The binder, a nanobody, covered a largely helical surface of 50S ribosomal protein L17 from unclassified Candidatus Omnitrophota, where aromatic side chains lay among polar and mostly positively charged ones. All structures here were models of the target with its binder, and the binding outcomes were predicted from them, not measured.

Target sequence: MRHQKIKGKLGCATAQRKALIRSLVRGLIINRKVKLTLARAKQTKRVIDKLIDLAQNDEVKAQRLAFRLLQDRKIVYTLFREIAPKKIHSRLTHLPPRRGDGAKMAVLEL

Starting nanobody: QVQLQESGGGLVQPGGSLRLSCAASGTNSILFSMGWYRQAPGKERELVASINSRDKTKYAESVEGRFTISRDNVKNTLYLQMNSLKPEDTAMYYCRDDIFGSWGQGTQVTVSS

Co-folded model of the target and the binder:
């Protein structure tokens, strides 16, 4: 039995995961709050806290890096102008398990 | 990408004033880190003034104290107030989106007697 090489699938799954995390970080920046699974909250927290640290540096290079990650001009503007100056990392709060499947849940806030 | 259009150039006597405008249009045209640049005939394009995301400004030494850059994100417009103009300020003036490297078409400023 030959295992199939699914590098394209693995590449798609990696790209899909990156796109999901980008979307969650964008939503967090827009809405200042997002409810999601604990695992996704931890992943999203690592990214947004790094972006907040990056955005302490107001140089064009930092802005280009943030744009590569966020891919939206208004969201980058909000990060640099409104979120980063507060010098506060995101806050993760655990929630009760989700009904139905019992998934561990959290709220991530700015 | 934003599209940039400069205006407000013209002919002015030494000591005069002009206000340049750079209107941004297109999807998501909010102004971020922006700059005014100028190019005199036979010279390289040079930075005149810049403004970053937190309104920190920088000026070329040759214009400091005479020129003021500002940004209005309600109108999505970048400005350059130019006072005490000198013949050496004669150039084509361009606004630039410093994040993405987009340029306007330019507006001519000519300072002569």
């Amino acid at each position: 039995m030959r295992h199939q090489k699914i590098k394209g699938k693995l590449g798609c799954a990696t790209a899909q995961r990156k796109a999901l995390i980008r979307s969650l970080v964008r939503g967090l920046i827009i809405n200042r709050k997002v409810k999601l699974t604990l695992a996704r909250a931890k992943q999203t927290k690592r990214v947004i806290d790094k972006l907040i640290d990056l955005a302490q540096n107001d140089e064009v290079k930092a802005q280009r890096l943030a744009f590569r990650l966020l891919q939206d001009r208004k969201i980058v503007y909000t990060l640099f102008r409104e979120i980063a100056p507060k010098k506060i990392h995101s806050r993760l709060t655990h929630l009760p398990p989700r009904r139905g499947d019992g998934a561990k849940m959290a709220v991530l806030e700015l | 990408q934003v599209q940039l259009q400069e205006s407000g150039g013209g002919l002015v006597q030494p000591g005069g004033s002009l206000r340049l405008s750079c209107a941004a249009s297109g999807t998501n045209s909010i102004l971020f880190s922006m700059g005014w640049y100028r190019q005199a005939p036979g010279k390289e394009r040079e930075l005149v003034a810049s403004i970053n995301s937190r309104d920190k400004t920088k000026y070329a030494e040759s214009v400091e104290g005479r020129f003021t850059i500002s940004r209005d994100n309600v109108k999505n417009t970048l400005y350059l107030q130019m006072n005490s103009l000198k013949p050496e300020d004669t150039a084509m003036y361009y606004c630039r989106d410093d994040i993405f490297g987009s340029w306007g078409q330019g507006t001519q400023v000519t300072v002569s007697s």

Residues are numbered sequentially along each chain, not by an antibody scheme. Initially, the binder's CDR1 loop lay against target Gln63, Arg73 and Tyr77, CDR2 met target Asp58, Phe80 and Arg81, and CDR3 reached target Arg64 and Phe67. Each variant was made from the best design so far, called the parent.

## Variant 1

In terms of predicted binding, Ile30Val with Asn52Ser and Arg54Phe was neither a gain nor a loss, and the parent stayed. Ser52 lost the hydrogen bond to target Asp58, while Phe54 traded hydrogen bonds to the backbone of target Ala55 and Phe80 for packing against Phe80. Val30 made less contact than isoleucine had. New nonpolar contacts may have offset these losses.

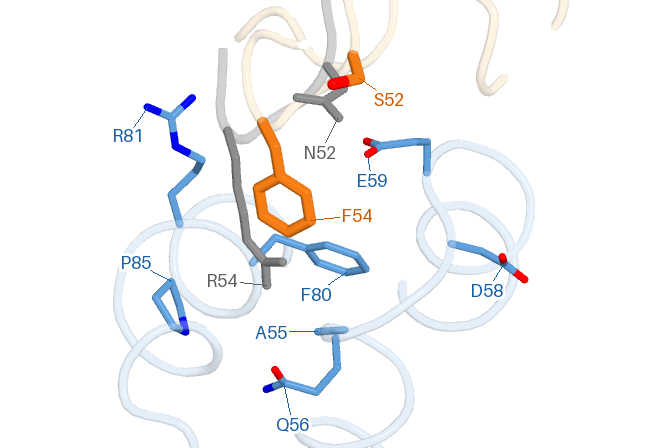
Arg54Phe and Asn52Ser near target Ala55, Asp58 and Phe80, with old side chains gray, new ones orange and target residues blue. These views use one predicted model apiece and draw its polar contacts as dashes; some don't hold up in repeat predictions, and the text doesn't count them.

## Variant 2

When Ser33Glu was introduced into the parent, predicted binding declined, and the replacement was dropped. Ser33 had hydrogen-bonded to target Gln63, but the variant could not be placed reliably on the target. Glutamate's length or its negative charge may have suited this spot poorly.

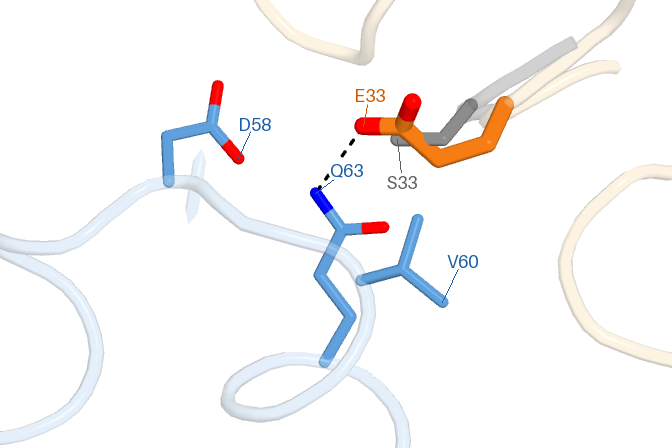
Ser33Glu beside target Asp58, Val60 and Gln63.

## Variant 3

Following Ser53Ile, Arg54Trp and Asp98Glu, the nanobody was predicted to bind more strongly, and it became the parent. Ile53 kept the backbone hydrogen bond to target Arg81 and added packing against target Gln63, Tyr77 and Phe80. Trp54 spread over target Gln56, Asn57, Asp58 and Phe80, still bonding to the last one's backbone. Glu98 simply preserved a backbone bond to target Arg64. Burying more nonpolar surface around CDR2 was a likely explanation, though this variant could not separate the replacements.

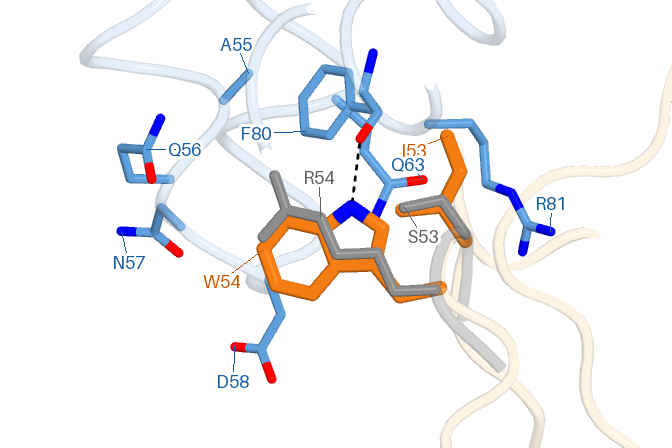
Arg54Trp and Ser53Ile with target Asp58, Gln63, Phe80 and Arg81.

## Variant 4

For modelled binding, Phe32Leu was an improvement over the parent and was carried forward. Phe32 had touched target Arg73, Val76 and Tyr77, whereas Leu32 touched only Tyr77. Nearby, binder Ile30 exchanged its backbone hydrogen bond to target Arg73 for packing. The contacts did not readily explain the gain, but a smaller, more flexible hydrophobic side chain may have fitted with less strain.

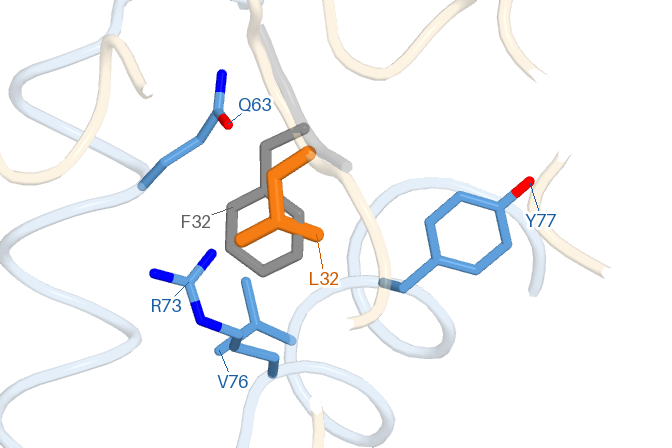
Phe32Leu beside target Arg73, Val76 and Tyr77.

## Variant 5

When Ser33Trp, Lys56Asp and Phe100Leu entered the parent, predicted binding fell sharply, and none was kept. No dependable binding arrangement emerged. In the parent, Ser33 had bonded to target Gln63, Phe100 had rested on target Phe67 and Arg73, and Lys56 had only grazed target Asp58. Crowding by tryptophan, repulsion between aspartates and the loss of an aromatic ring were all possible causes.

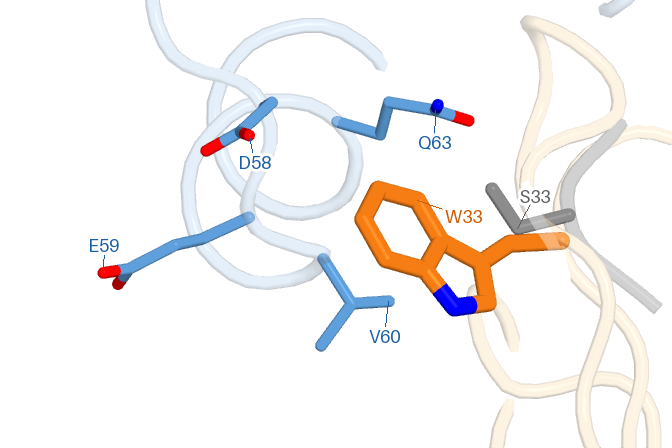
Ser33Trp near target Asp58, Val60 and Gln63.

## Variant 6

Following Ile53Ser, Trp54Phe and Phe100Leu, the binder was expected to bind far more weakly, so the parent stood. Ser53 gained a hydrogen bond to target Gln63 but gave up isoleucine's packing. Phe54 no longer reached target Gln56 or Asn57, and Leu100 lost target Arg73. All three side chains had shrunk, and the new polar contact apparently could not replace the surface they had covered.

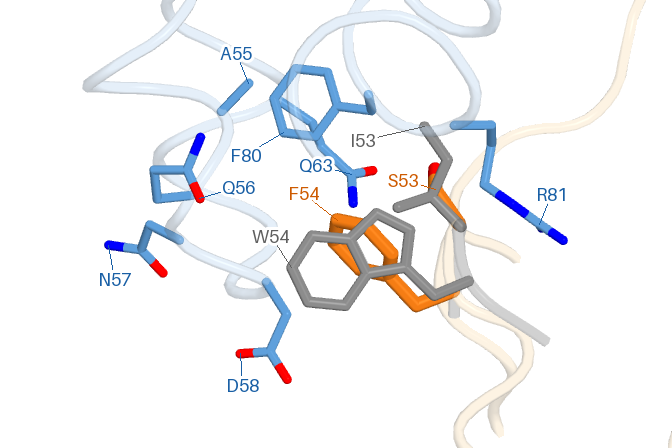
Trp54Phe and Ile53Ser with target Gln56, Asn57, Gln63 and Phe80.

## Variant 7

In terms of predicted binding, Ile30Tyr with Leu31Glu and Phe100Met was a step backward and was discarded. Tyr30 retained isoleucine's partners and added a backbone hydrogen bond to target Arg73. Glu31 lost a faint contact with target Tyr77, and Met100 kept target Phe67 but not Arg73. Hydrogen bonds to target Asp58 and Arg64 also vanished elsewhere, so the cost may have been spread across the interface.

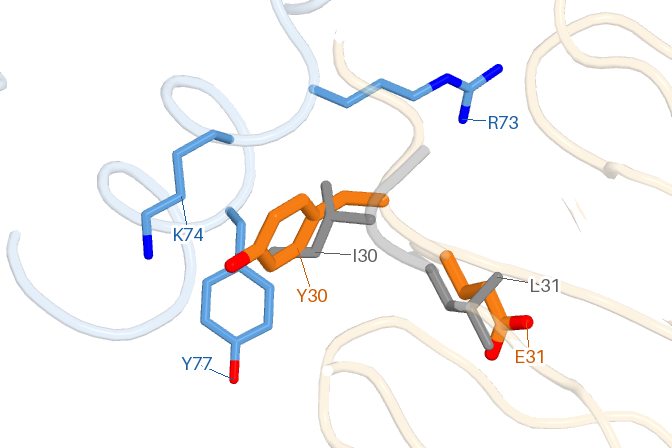
Ile30Tyr and Leu31Glu beside target Arg73, Lys74 and Tyr77.

## Variant 8

When Ile30Arg was introduced, computed binding held about steady, and the parent was retained. Arg30 lay against target Arg73, Lys74 and Tyr77, as isoleucine had, and added a backbone hydrogen bond to Arg73. A positive charge might seem unwelcome among basic neighbours, but arginine's long hydrocarbon stem may have supplied the packing while its tip stayed in water.

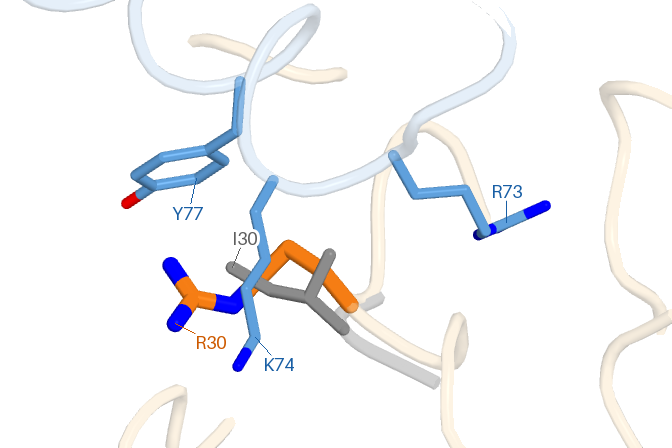
Ile30Arg with target Arg73, Lys74 and Tyr77.

## Variant 9

Following Asn52Ser, Ile53Leu and Phe100Trp, the nanobody was predicted to bind about as strongly as before, leaving the parent in place. Ser52 preserved the hydrogen bond to target Asp58. Leu53 covered the same target residues as isoleucine and also packed against Arg81, while Trp100 kept target Phe67 but lost Arg73. Each replacement conserved its chemical class, which probably helped keep the interface largely intact.

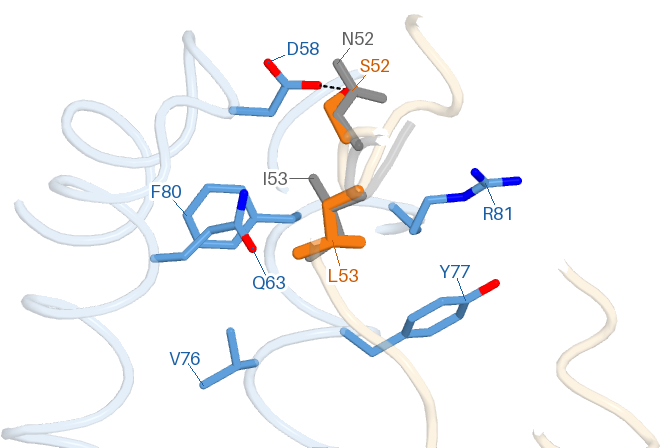
Ile53Leu and Asn52Ser near target Asp58, Tyr77, Phe80 and Arg81.

## Variant 10

For predicted binding, Ser33Gly with Asn52Tyr and Ile99Ala was a large step backward and was set aside. The modelled complex was too uncertain to assign new contacts. Glycine removed the hydroxyl that had bonded to target Gln63, tyrosine put a bulky ring where asparagine had met target Asp58, and alanine shortened the side chain lying on target Gln63 and Arg64. Any of these could have contributed.

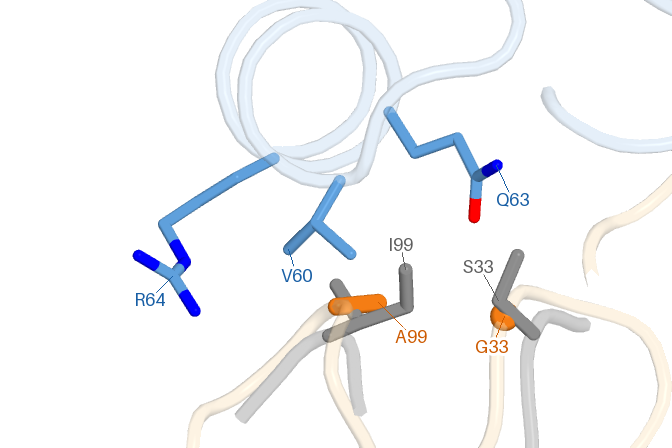
Ile99Ala and Ser33Gly with target Val60, Gln63 and Arg64.

## Variant 11

When Leu32Arg was made in the parent, predicted binding dropped steeply, so leucine stayed. Leu32 had leaned on target Tyr77, and the variant had no trustworthy placement. Unlike binder position 30, this position seemed unable to accommodate arginine, perhaps because its charge would be partly buried close to target Arg73.

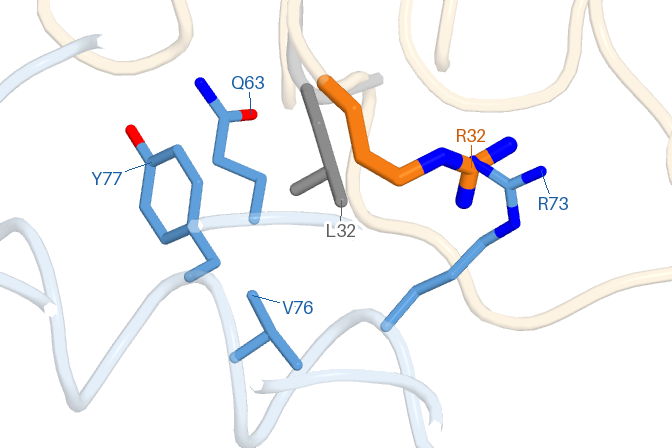
Leu32Arg, laid onto the parent's pose, near target Arg73, Val76 and Tyr77.

## Variant 12

Following Ile30Val, Ile53Ser and Trp54Phe, modelled binding was far weaker, and the parent was unchanged. How this variant sat on the target was unresolved. The replacements trimmed side chains that had together covered target Tyr77, Phe80 and the stretch from Gln56 to Asp58, making lost packing a plausible cause. Both CDR2 replacements had also appeared in variant 6.

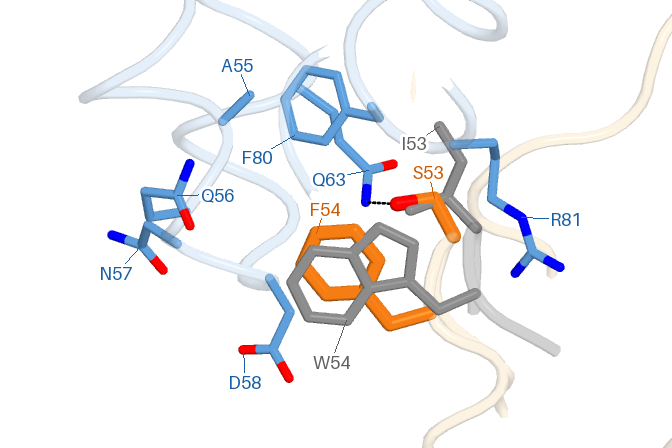
Trp54Phe and Ile53Ser near target Asp58, Gln63 and Phe80.

## Variant 13

In terms of computed binding, Asn28Pro with Ile30Leu and Asn52Val was a major setback and was not adopted. Pro28 lost asparagine's hydrogen bonds to target Asp72 and the backbone of target Lys74. Val52 touched target Asp58 without bonding to it, and Leu30 lost target Arg73. Removing polar partners from two target aspartates may have been costly, despite new bonds from the binder's backbone to target Asp58.

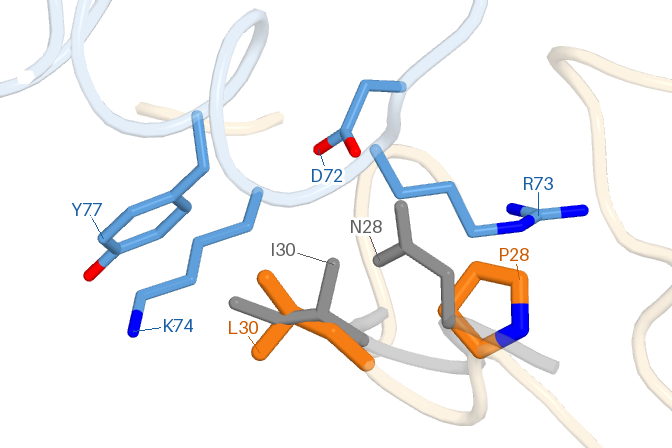
Ile30Leu and Asn28Pro beside target Asp72, Arg73, Lys74 and Tyr77.

## Variant 14

When Ile53Ser alone was introduced, predicted binding declined greatly, and isoleucine was retained. Ser53 kept the backbone bond to target Arg81 and added hydrogen bonds to target Asp58, but no longer packed against target Gln63, Tyr77 or Phe80. Exposed hydrogen bonds compete with water, and these apparently could not repay the lost hydrophobic contact. This replacement might by itself have accounted for the declines in variants 6 and 12.

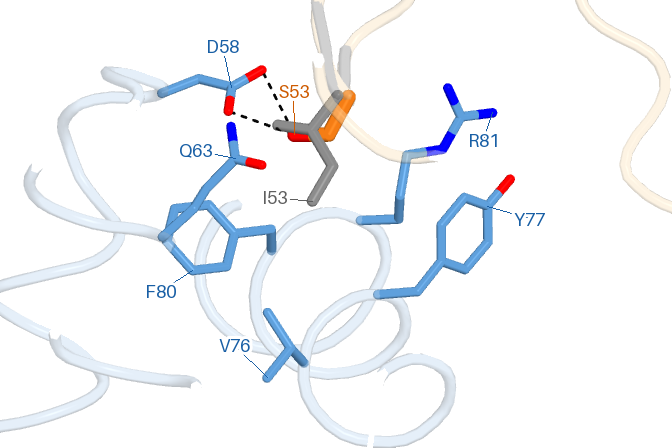
Ile53Ser with target Asp58, Gln63, Tyr77 and Phe80.

## Variant 15

Following Leu32Phe, Ile53Ser and Ile99Val, the binder was expected to bind much more weakly, and the parent remained. Phe32 touched more of the target than leucine had, Ser53 again exchanged packing for hydrogen bonds, and Val99 preserved the contacts with target Gln63 and Arg64. Since Phe32 and Ser53 had each fared worse in single comparisons, the result said little about valine.

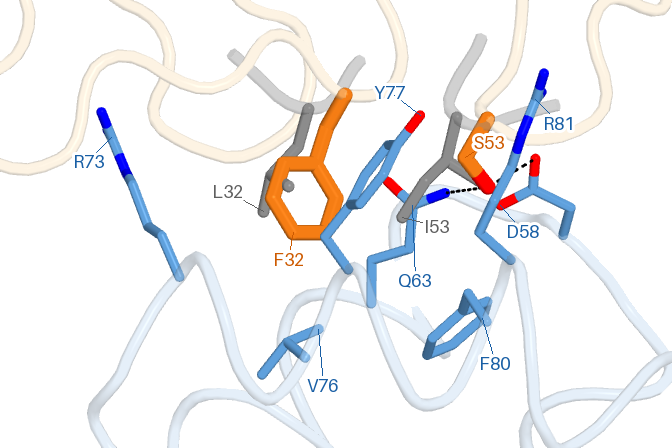
Ile53Ser and Leu32Phe near target Gln63, Val76, Tyr77 and Phe80.

## Variant 16

For modelled binding, Leu32Phe with Ile53Leu and Ile99Leu was a long step backward and went no further. Phe32 regained target Arg73 and Val76, Leu53 shifted its packing from target Gln63 to Arg81, and Leu99 kept isoleucine's contacts. Binder Asn52 lost its bond to target Asp58. These modest changes did not explain so large a decline, although restoring Phe32 probably contributed.

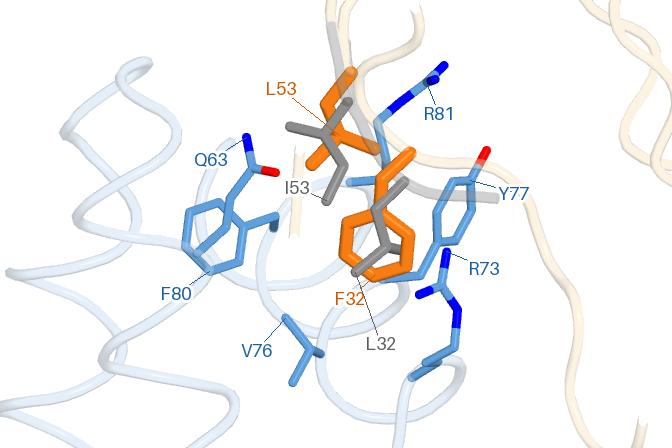
Ile53Leu and Leu32Phe with target Gln63, Arg73, Tyr77 and Arg81.

## Variant 17

When Ser33Asn was introduced, predicted binding improved, and this variant became the parent. Asn33 hydrogen-bonded to target Gln63 just as serine had, and no new contact accounted for the gain. A compact, neutral amide may have offered better bonding geometry, without the charge of glutamate or the bulk of tryptophan.

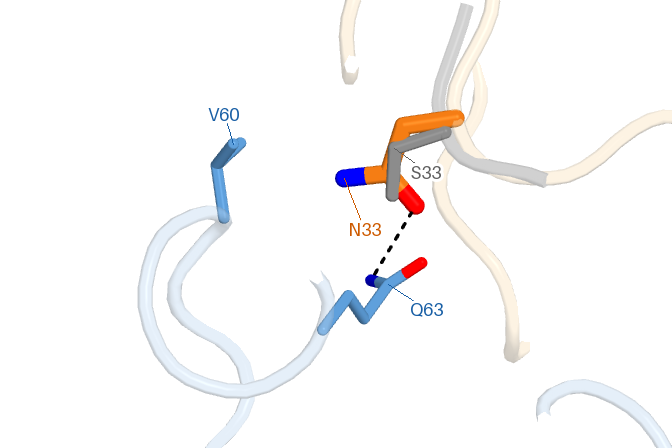
Ser33Asn beside target Val60 and Gln63.

## Variant 18

Following Ile30Phe, Lys58Asn and Ile99Val, the nanobody was predicted to bind more strongly, and all three were kept. Phe30 presented an aromatic side chain to the same target residues, Arg73, Lys74 and Tyr77, while Val99 added packing against target Arg64. Binder Asn28 moved its hydrogen bonds from target Asp72 and Lys74 to Arg73. Binder position 58 had no lasting contact before or after, though removing its positive charge may have helped near a basic target. No single replacement could be credited.

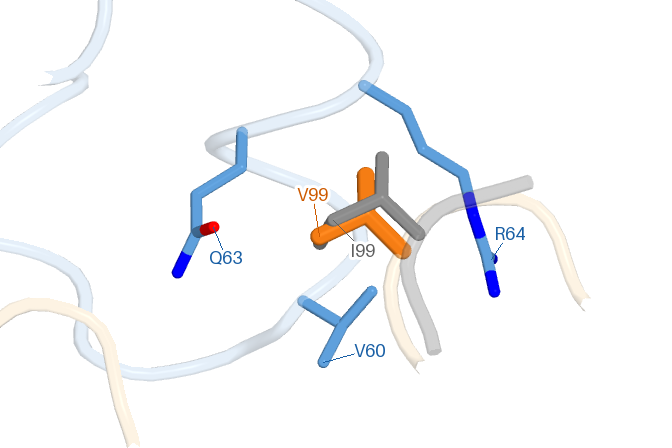
Ile99Val with target Val60, Gln63 and Arg64.

## The resulting design

Variant 18 was the best design overall, with far better predicted binding than the starting nanobody. It carried Ile30Phe, Phe32Leu, Ser33Asn, Ser53Ile, Arg54Trp, Lys58Asn, Asp98Glu and Ile99Val.

Final sequence: QVQLQESGGGLVQPGGSLRLSCAASGTNSFLLNMGWYRQAPGKERELVASINIWDKTNYAESVEGRFTISRDNVKNTLYLQMNSLKPEDTAMYYCRDEVFGSWGQGTQVTVSS

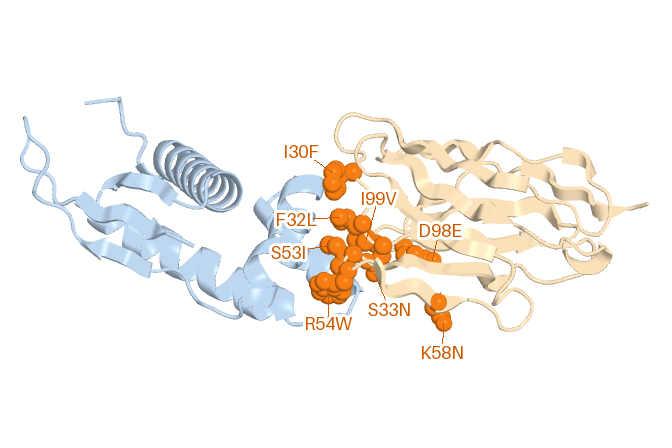
The whole final complex, with the target pale blue, the binder pale orange and side chains that differ from the start as orange spheres.

The clearest preferences came from single replacements in the binder. The predictions favored a hydrophobic side chain at position 53, where isoleucine lay against target Gln63, Tyr77 and Phe80. They preferred leucine to phenylalanine or arginine at 32, beside target Tyr77, and asparagine at 33 as a neutral hydrogen-bond partner for target Gln63.

Other preferences rested mainly on combined replacements and were less certain. The favored binder had Trp54 spanning target Asp58 and Phe80, Val99 against target Val60, Gln63 and Arg64, and Phe100 against target Phe67 and Arg73. Binder position 30 accepted isoleucine, arginine or phenylalanine, each packing across target Arg73, Lys74 and Tyr77. Binder Asn28 supplied hydrogen bonds, while binder Asp55 and Asp97, never varied, formed salt bridges with target Arg81 and Arg73, respectively.

The predictions argued against serine at binder position 53, arginine at 32 and glutamate at 33, and more tentatively against shrinking 54 or 100 or removing the small polar side chains at 28, 33 and 52. Overall, they favored well-fitted hydrophobic side chains over the target's aromatic residues, with compact polar partners alongside.